# Editing a minibinder against an Rrf2 family transcriptional regulator

The target is an Rrf2 family transcriptional regulator from Chloroflexota, possibly a single domain of it.

Target sequence: MKLSTRSCYGTRALLELALHHGEEPVQLKDIARSQQIPLQYLAHIITPLISAGMVRSTRGAKGGVSLARNPEEIKLNEVVQILEGSIAPAECLNNSSVCDRSPSCVTRDIWSELQEAMEVVLASTTLQDLEERHKNKKDPQPAMYYI

The binder is a minibinder of 94 residues.

Starting design: GDEEIEAEYNKAIDVFAFVFEMENEIYDEMEEGDGDDEALRKLIKALRRGLEEAIEPLEKLLERTKNKEKKENAEFLLEEFKAMLKDLDELEES

Predicted structure:
């Protein structure tokens, strides 16, 4: 299992919004250009983030999108949950009936430990943390920060 | 079926991206001054048409879908499209 392009692009889009938090809303075309995300795909990513109340859409002359909550309140596990749902590395963690050996399977125990470790990293990382890491790198070309 | 609902949902999101870009272009054209009045009129007409064509499919999608996420997203899109149409009415009155 791996985090998908949706999570990668979604996190980039949210980082861009965090960098402009407290400023004018950001146009989708500017996010797409700045973060190198196809515009149509960005719309598919942004819509569920708006519906979940993480992003706000503003209409009019100075319209665009913005974070609906402070960057320090937005954790990456919430972002991944909205965009992907489960992060389980093996299906038997989501549905024990797919394998008769689940209760005694030592391999399943390893996958469970991996999932828990992933959850710890995601739940302890906020958009503010990503914003701080981005600023500390001071790299003109965005680098993907996965925790 | 479910495939048809998925297609309508994806089409509505594509319209959202189109509408968002067209609205920005309209305000950019107005702000730059001596904008071509015909160009502005064409942008408003295209935006209005896109919005009007998307509303009925969204309303049908809301009645048919059992997927909570798509229902919530469709509700947002429908509200936004109706609000944008109202904004256009006000813009054309000035």
């Amino acid at each position: 299992m791996k985090l998908s392009t949706r999570s990668c692009y979604g996190t980039r889009a949210l980082l861009e919004l965090a960098l402009h938090h407290g400023e004018e809303p950001v146009q989708l075309k500017d996010i797409a250009r700045s973060q190198q995300i196809p515009l149509q795909y960005l719309a598919h990513i942004i819509t569920p983030l708006i519906s979940a109340g993480m992003v706000r859409s503003t209409r009019g002359a100075k319209g665009g999108v913005s974070l609906a909550r402070n960057p320090e309140e937005i954790k990456l596990n919430e972002v991944v949950q909205i965009l992907e749902g489960s992060i389980a590395p093996a299906e038997c963690l989501n549905n024990s009936s797919v394998c008769d050996r689940s209760p005694s399977c030592v391999t399943r125990d390893i996958w469970s430990e991996l999932q828990e470790a992933m959850e710890v990293v995601l739940a302890s990382t906020t958009l503010q943390d990503l914003e701080e890491r981005h600023k500390n790198k001071k790299d003109p070309q965005p680098a993907m920060y996965y925790i | 079926g479910d495939e048809e609902i998925e297609a309508e949902y994806n089409k509505a999101i594509d319209v959202f991206a189109f509408v968002f870009e067209m609205e920005n272009e309209i305000y950019d054209e107005m702000e730059e001054g001596d904008g071509d009045d015909e160009a502005l009129r064409k942008l408003i007409k295209a935006l209005r048409r896109g919005l009007e064509e998307a509303i009925e499919p969204l309303e049908k999608l809301l009645e048919r879908t059992k997927n909570k996420e798509k229902k919530e997203n469709a509700e947002f899109l429908l509200e936004e499209f109706k609000a944008m149409l109202k904004d256009l009415d006000e813009l054309e009155e000035s």

The site on the target combines helical residues (L28, K29, Q40, A43, H44, T47, P48, I50, S51, I82), strand residues (S57, T58, G64, V65), and loop residues (Q27 and R59 through G63). The binder meets it with helices 1 and 3. Every edit changes a binder residue in the best design so far.

Nothing here has been made or tested, and all structures and binding effects are computed.

## 1. E69W

Next to the starting design, the E69W variant is predicted to bind worse. E69, on binder helix 3, only grazes target P48 and I82. With tryptophan, the complex cannot be placed reliably, so the idea that the ring is too bulky remains an inference.

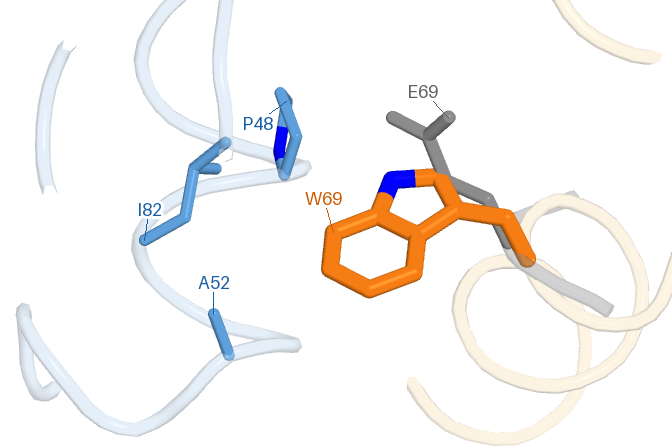
E69W laid onto the earlier pose near target P48, A52 and I82, with the old side chain gray, the new one orange and target residues blue. Each close-up shows one of several predicted models, with close polar atoms joined by dashes; the discussion ignores those that don't recur across predictions.

## 2. F16I

Once F16I is introduced, the modelled binder becomes much weaker. F16, on helix 1, lightly brushes target T47 and I50, and the variant has no dependable docked structure. The shorter, branched isoleucine may fail to fill the space an aromatic ring occupies.

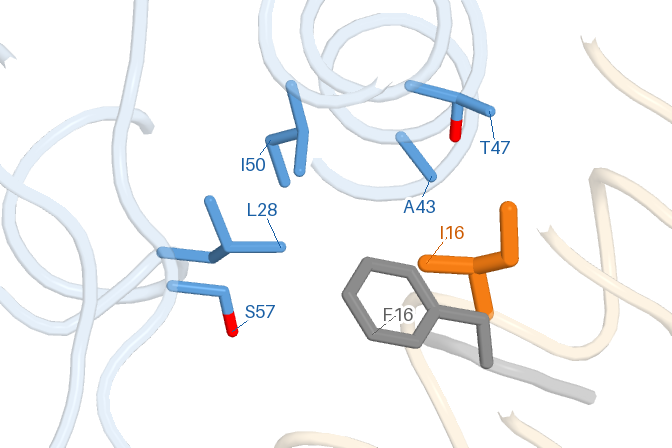
F16I with target L28, A43, T47, I50 and S57.

## 3. Y27A

What is modelled here is Y27A, and it appears to impair binding. Binder Y27, on helix 1, lies against target G60 and A61. The variant's placement is uncertain, but alanine probably cannot cover this loop as a flat ring does.

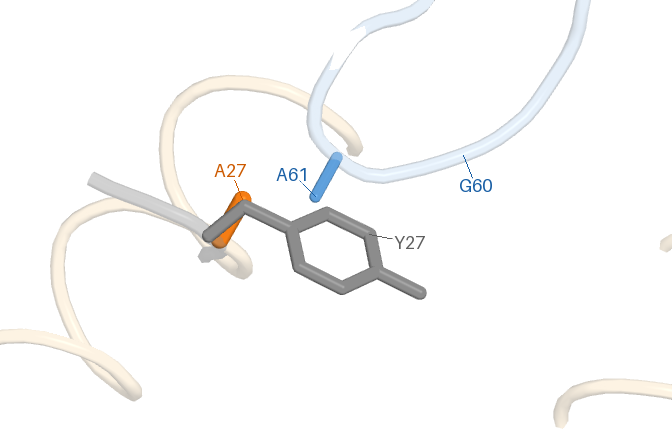
Y27A with target G60 and A61.

## 4. N73V

Honestly, the N73V mutant looks like a large improvement in predicted binding. N73, on helix 3, touches target T47 and P48 and hydrogen bonds to S51. Valine gives up that bond and rests against P48 and S51. Elsewhere, binder I13 reaches target T47, and binder F20 reaches T58 and R59. A compact nonpolar group may suit the proline ring and let the binder sit closer. N73V is carried forward.

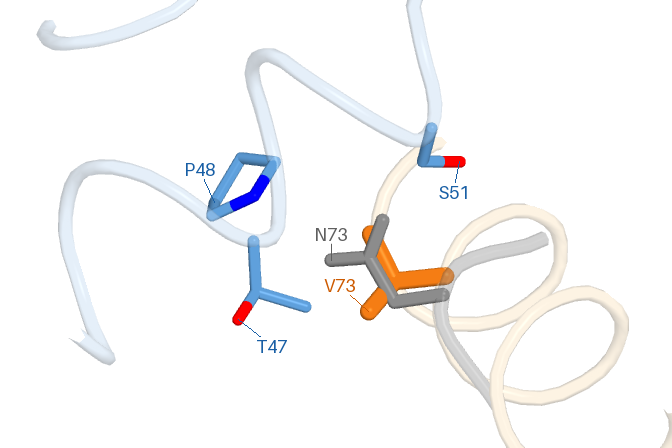
N73V with target T47, P48 and S51.

## 5. E21Y

E21Y appears detrimental to predicted binding. E21, on helix 1, has only faint contact with target K29 and L39. Tyrosine leans on K29, while binder L77 loses target T47. The added contact may not repay the removal of a negative charge near the lysine.

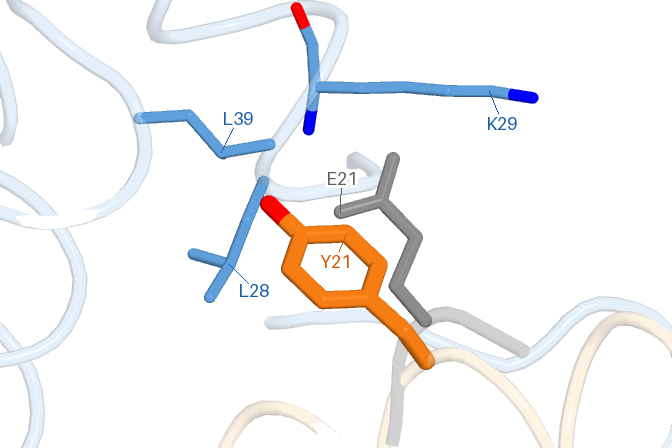
E21Y with target L28, K29 and L39.

## 6. I13V

Next to the best design so far, the I13V variant is predicted to bind about equally well. On helix 1, valine keeps isoleucine's contacts with target A43 and H44 but drops T47. Binder F16 picks up T47 and L28, perhaps offsetting this and other losses. I13 stays.

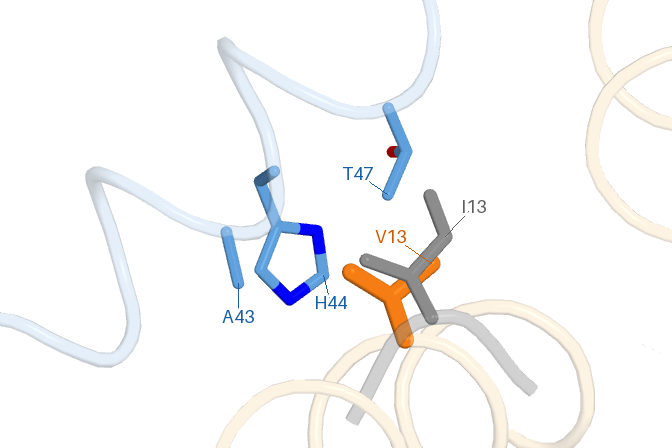
I13V with target A43, H44 and T47.

## 7. A83G

Once A83G is introduced, the modelled binder is neither appreciably tighter nor weaker. Both alanine and glycine only skim target R59 from helix 3, so the methyl group seems to contribute little. Other contacts shift in both directions, and A83 stays.

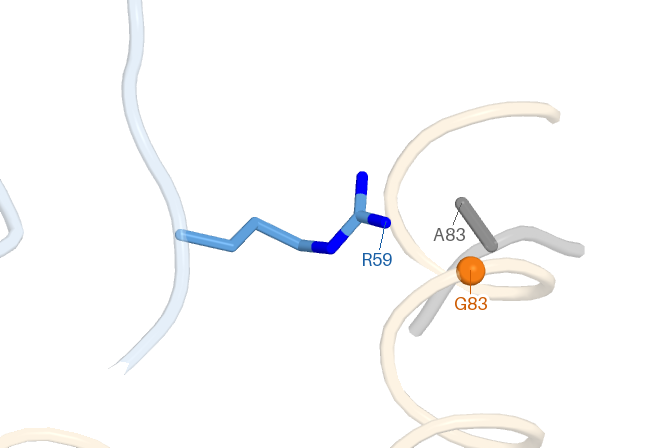
A83G with target R59.

## 8. D14N

Here the modelled edit is D14N, which appears to impair binding. D14, on helix 1, hydrogen bonds to target Q40 and H44, whereas asparagine hardly meets either. Binder N10 gains a bond to H44, but binder E25 loses its salt bridge to target K29. The charged carboxylate is probably the better hydrogen bond acceptor here.

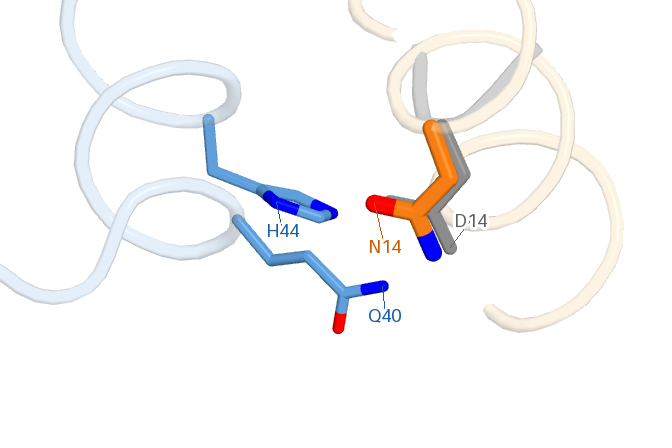
D14N with target Q40 and H44.

## 9. E21L

The E21L mutant looks like a large step backward in predicted binding. Leucine replaces glutamate's faint contacts with packing against target L28 and L39, yet binder I13, F20 and N24 lose target A43, T58 and G63, respectively. As with tyrosine, a hydrophobic replacement seems to cost a useful charge and may shift the helix.

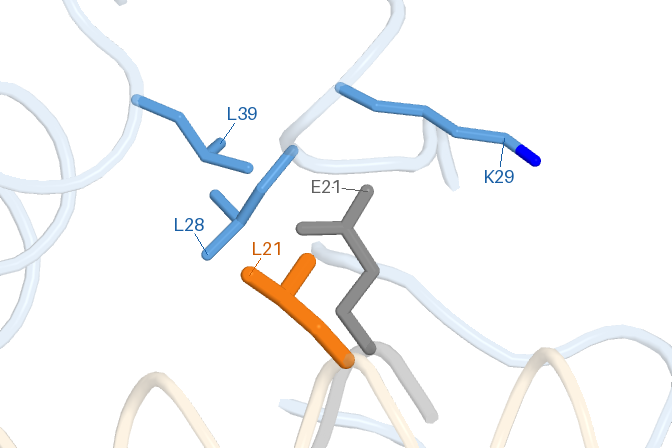
E21L with target L28, K29 and L39.

## 10. E69Q

E69Q appears beneficial to predicted binding. Glutamate sits at the fringe of target R6, P48 and I82, while glutamine hydrogen bonds to the I82 backbone. Its amide can donate a hydrogen to a carbonyl, which a carboxylate cannot, and it avoids tryptophan's bulk. That plausibly outweighs the lost contact between binder N24 and target G63. E69Q joins N73V.

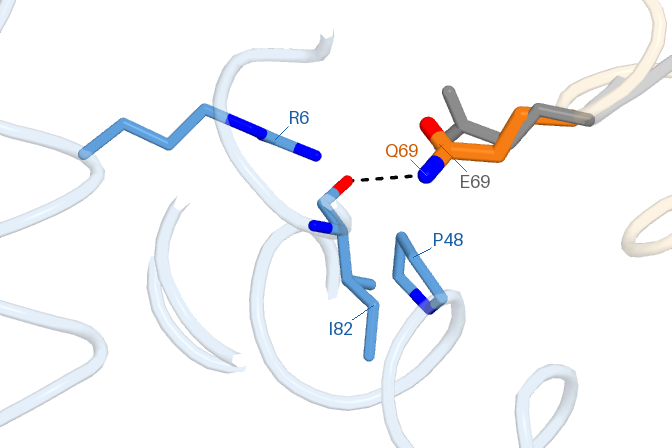
E69Q with target R6, P48 and I82.

## 11. V73H

Next to the best design so far, the V73H variant is predicted to bind far worse. Histidine touches target P48 as valine does, but binder Q69 loses its bond to target I82, and binder M84 leaves R59. The larger, polar ring may push helix 3 out of position.

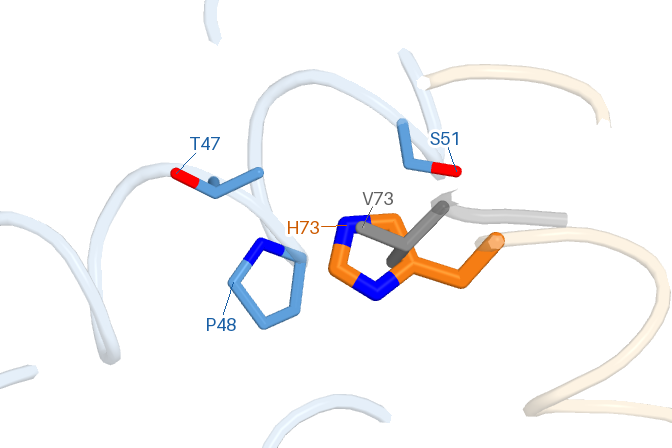
V73H with target T47, P48 and S51.

## 12. I13V

Once I13V is introduced, now alongside E69Q and N73V, predicted binding is essentially unchanged. Valine again holds target A43 and H44 and releases T47, which binder F16 and V73 take up. Either branched side chain seems adequate, and I13 stays.

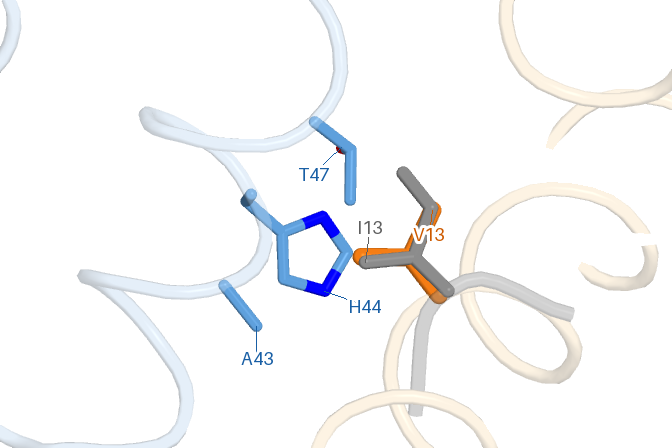
I13V with target A43, H44 and T47.

## 13. F16W

What is modelled in this case is F16W, and it appears to enhance binding. Phenylalanine contacts target I50, while tryptophan spans L28, T47 and I50. Binder I13, F76 and L77 lose T47, although V73 gains it and Q69 gains P48. Together with the isoleucine result, this suggests the patch rewards a broad aromatic face. F16W is carried forward.

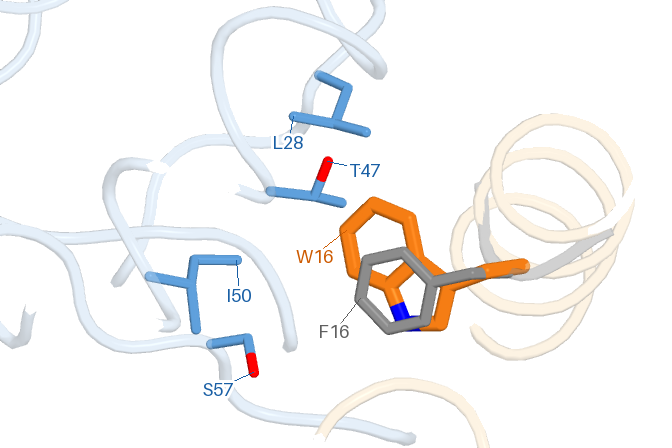
F16W with target L28, T47, I50 and S57.

## 14. E25D

The E25D mutant looks like a wash in the predictions. Both acids form a salt bridge from helix 1 to target K29, whose flexible side chain can presumably accommodate either length. E25 stays.

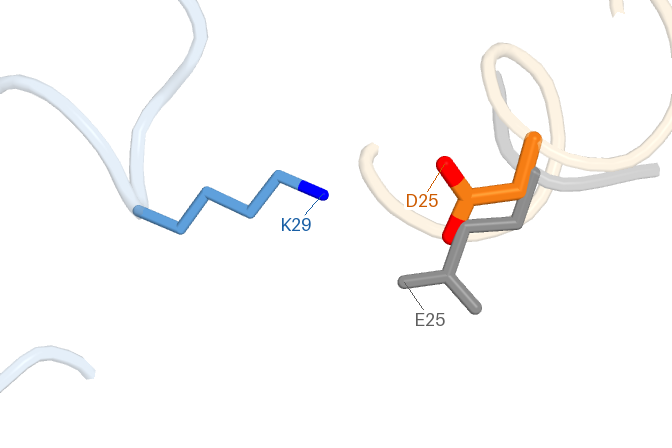
E25D with target K29.

## 15. E23I

E23I appears inconsequential for predicted binding. E23, on helix 1, hydrogen bonds to the backbone of target G60, while isoleucine finds no lasting partner. Binder D28 gains a bond to the target K62 backbone and binder N24 touches G63, possibly compensating. E23 stays.

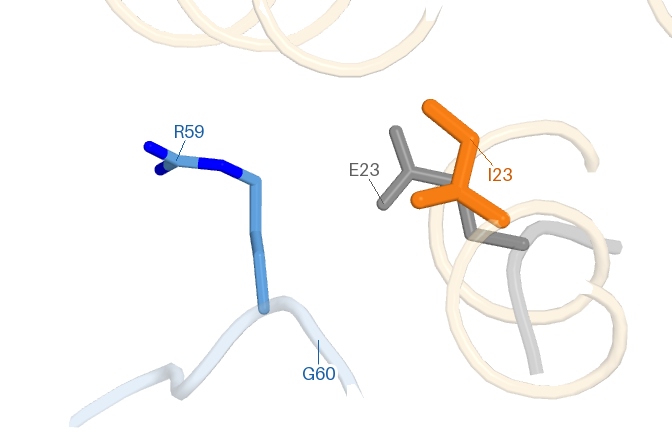
E23I with target R59 and G60.

## 16. N10Y

Next to the best design so far, the N10Y variant is expected to bind about as well. N10, on helix 1, both touches and hydrogen bonds to target H44. Tyrosine keeps only the packing, its larger surface perhaps making up for the bond. N10 stays.

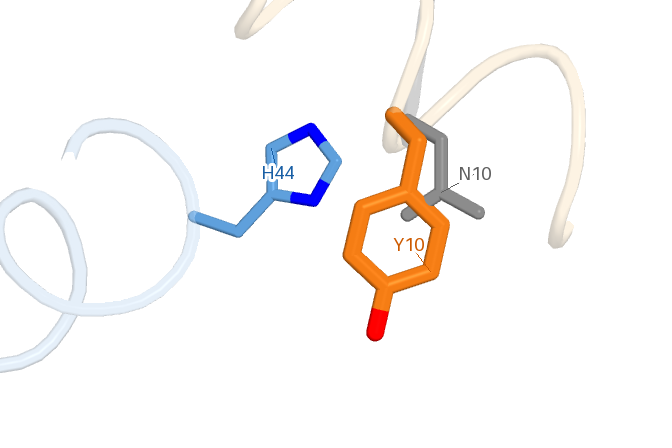
N10Y with target H44.

## 17. E72R

Once E72R is introduced, the modelled binder is about as tight as before. Both side chains make only glancing contact with target S51 from helix 3, which may be why reversing the charge matters little. E72 stays.

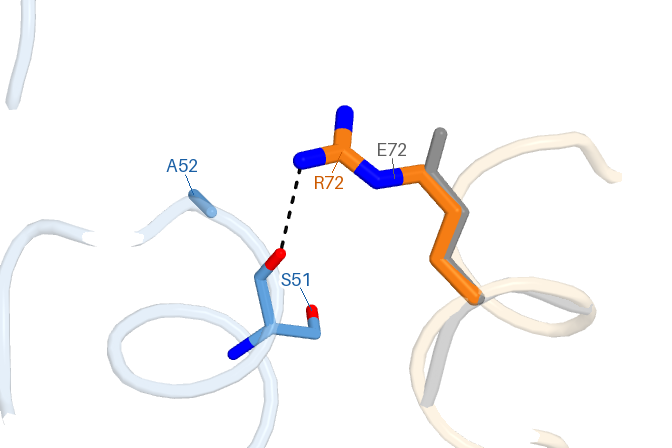
E72R with target S51 and A52.

## The final design

The best design overall is F16W/E69Q/N73V. It is predicted to bind far better than the starting design, and its interface is modelled with confidence.

Final design: GDEEIEAEYNKAIDVWAFVFEMENEIYDEMEEGDGDDEALRKLIKALRRGLEEAIEPLEKLLERTKNKQKKEVAEFLLEEFKAMLKDLDELEES

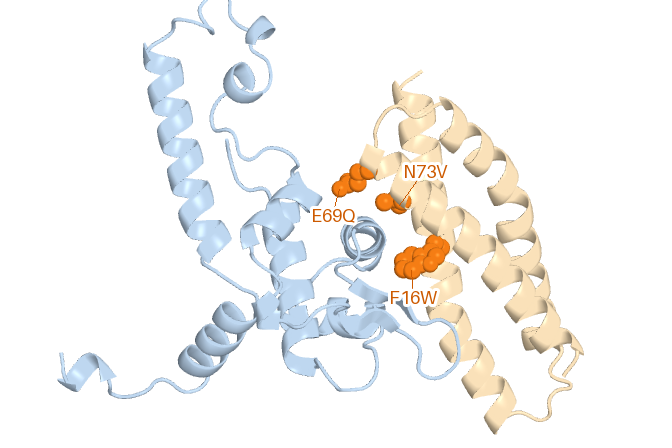
The final complex, with the target pale blue, the binder pale orange and side chains that differ from the start as orange spheres.

## What this target wants from a binder

The predictions favor aromatic side chains along binder helix 1. W16 covers target L28, T47 and I50, and Y27 covers G60 and A61. F20, never edited, lies across target L28, S57 through R59, G64 and V65. Position 13 accepts isoleucine or valine against target A43 and H44.

On helix 3, they favor a compact nonpolar residue at 73 against target T47 and P48, and a glutamine at 69 that bonds to the I82 backbone. Binder F76 meets target I50, while E80, M84 and D87 surround R59, the acids forming salt bridges, although no edit probes these four.

They also favor keeping binder D14, which bonds to target H44, and E21, which in the final model bonds to the backbone of target L28 and K29. Either acid at 25 pairs with K29. Positions 10, 23, 72 and 83 tolerate the one replacement tried at each.

The predictions argue against shrinking the rings at 16 and 27, placing tryptophan at 69 or histidine at 73, and neutralizing 14 or 21, even when the replacement at 21 makes new contacts of its own.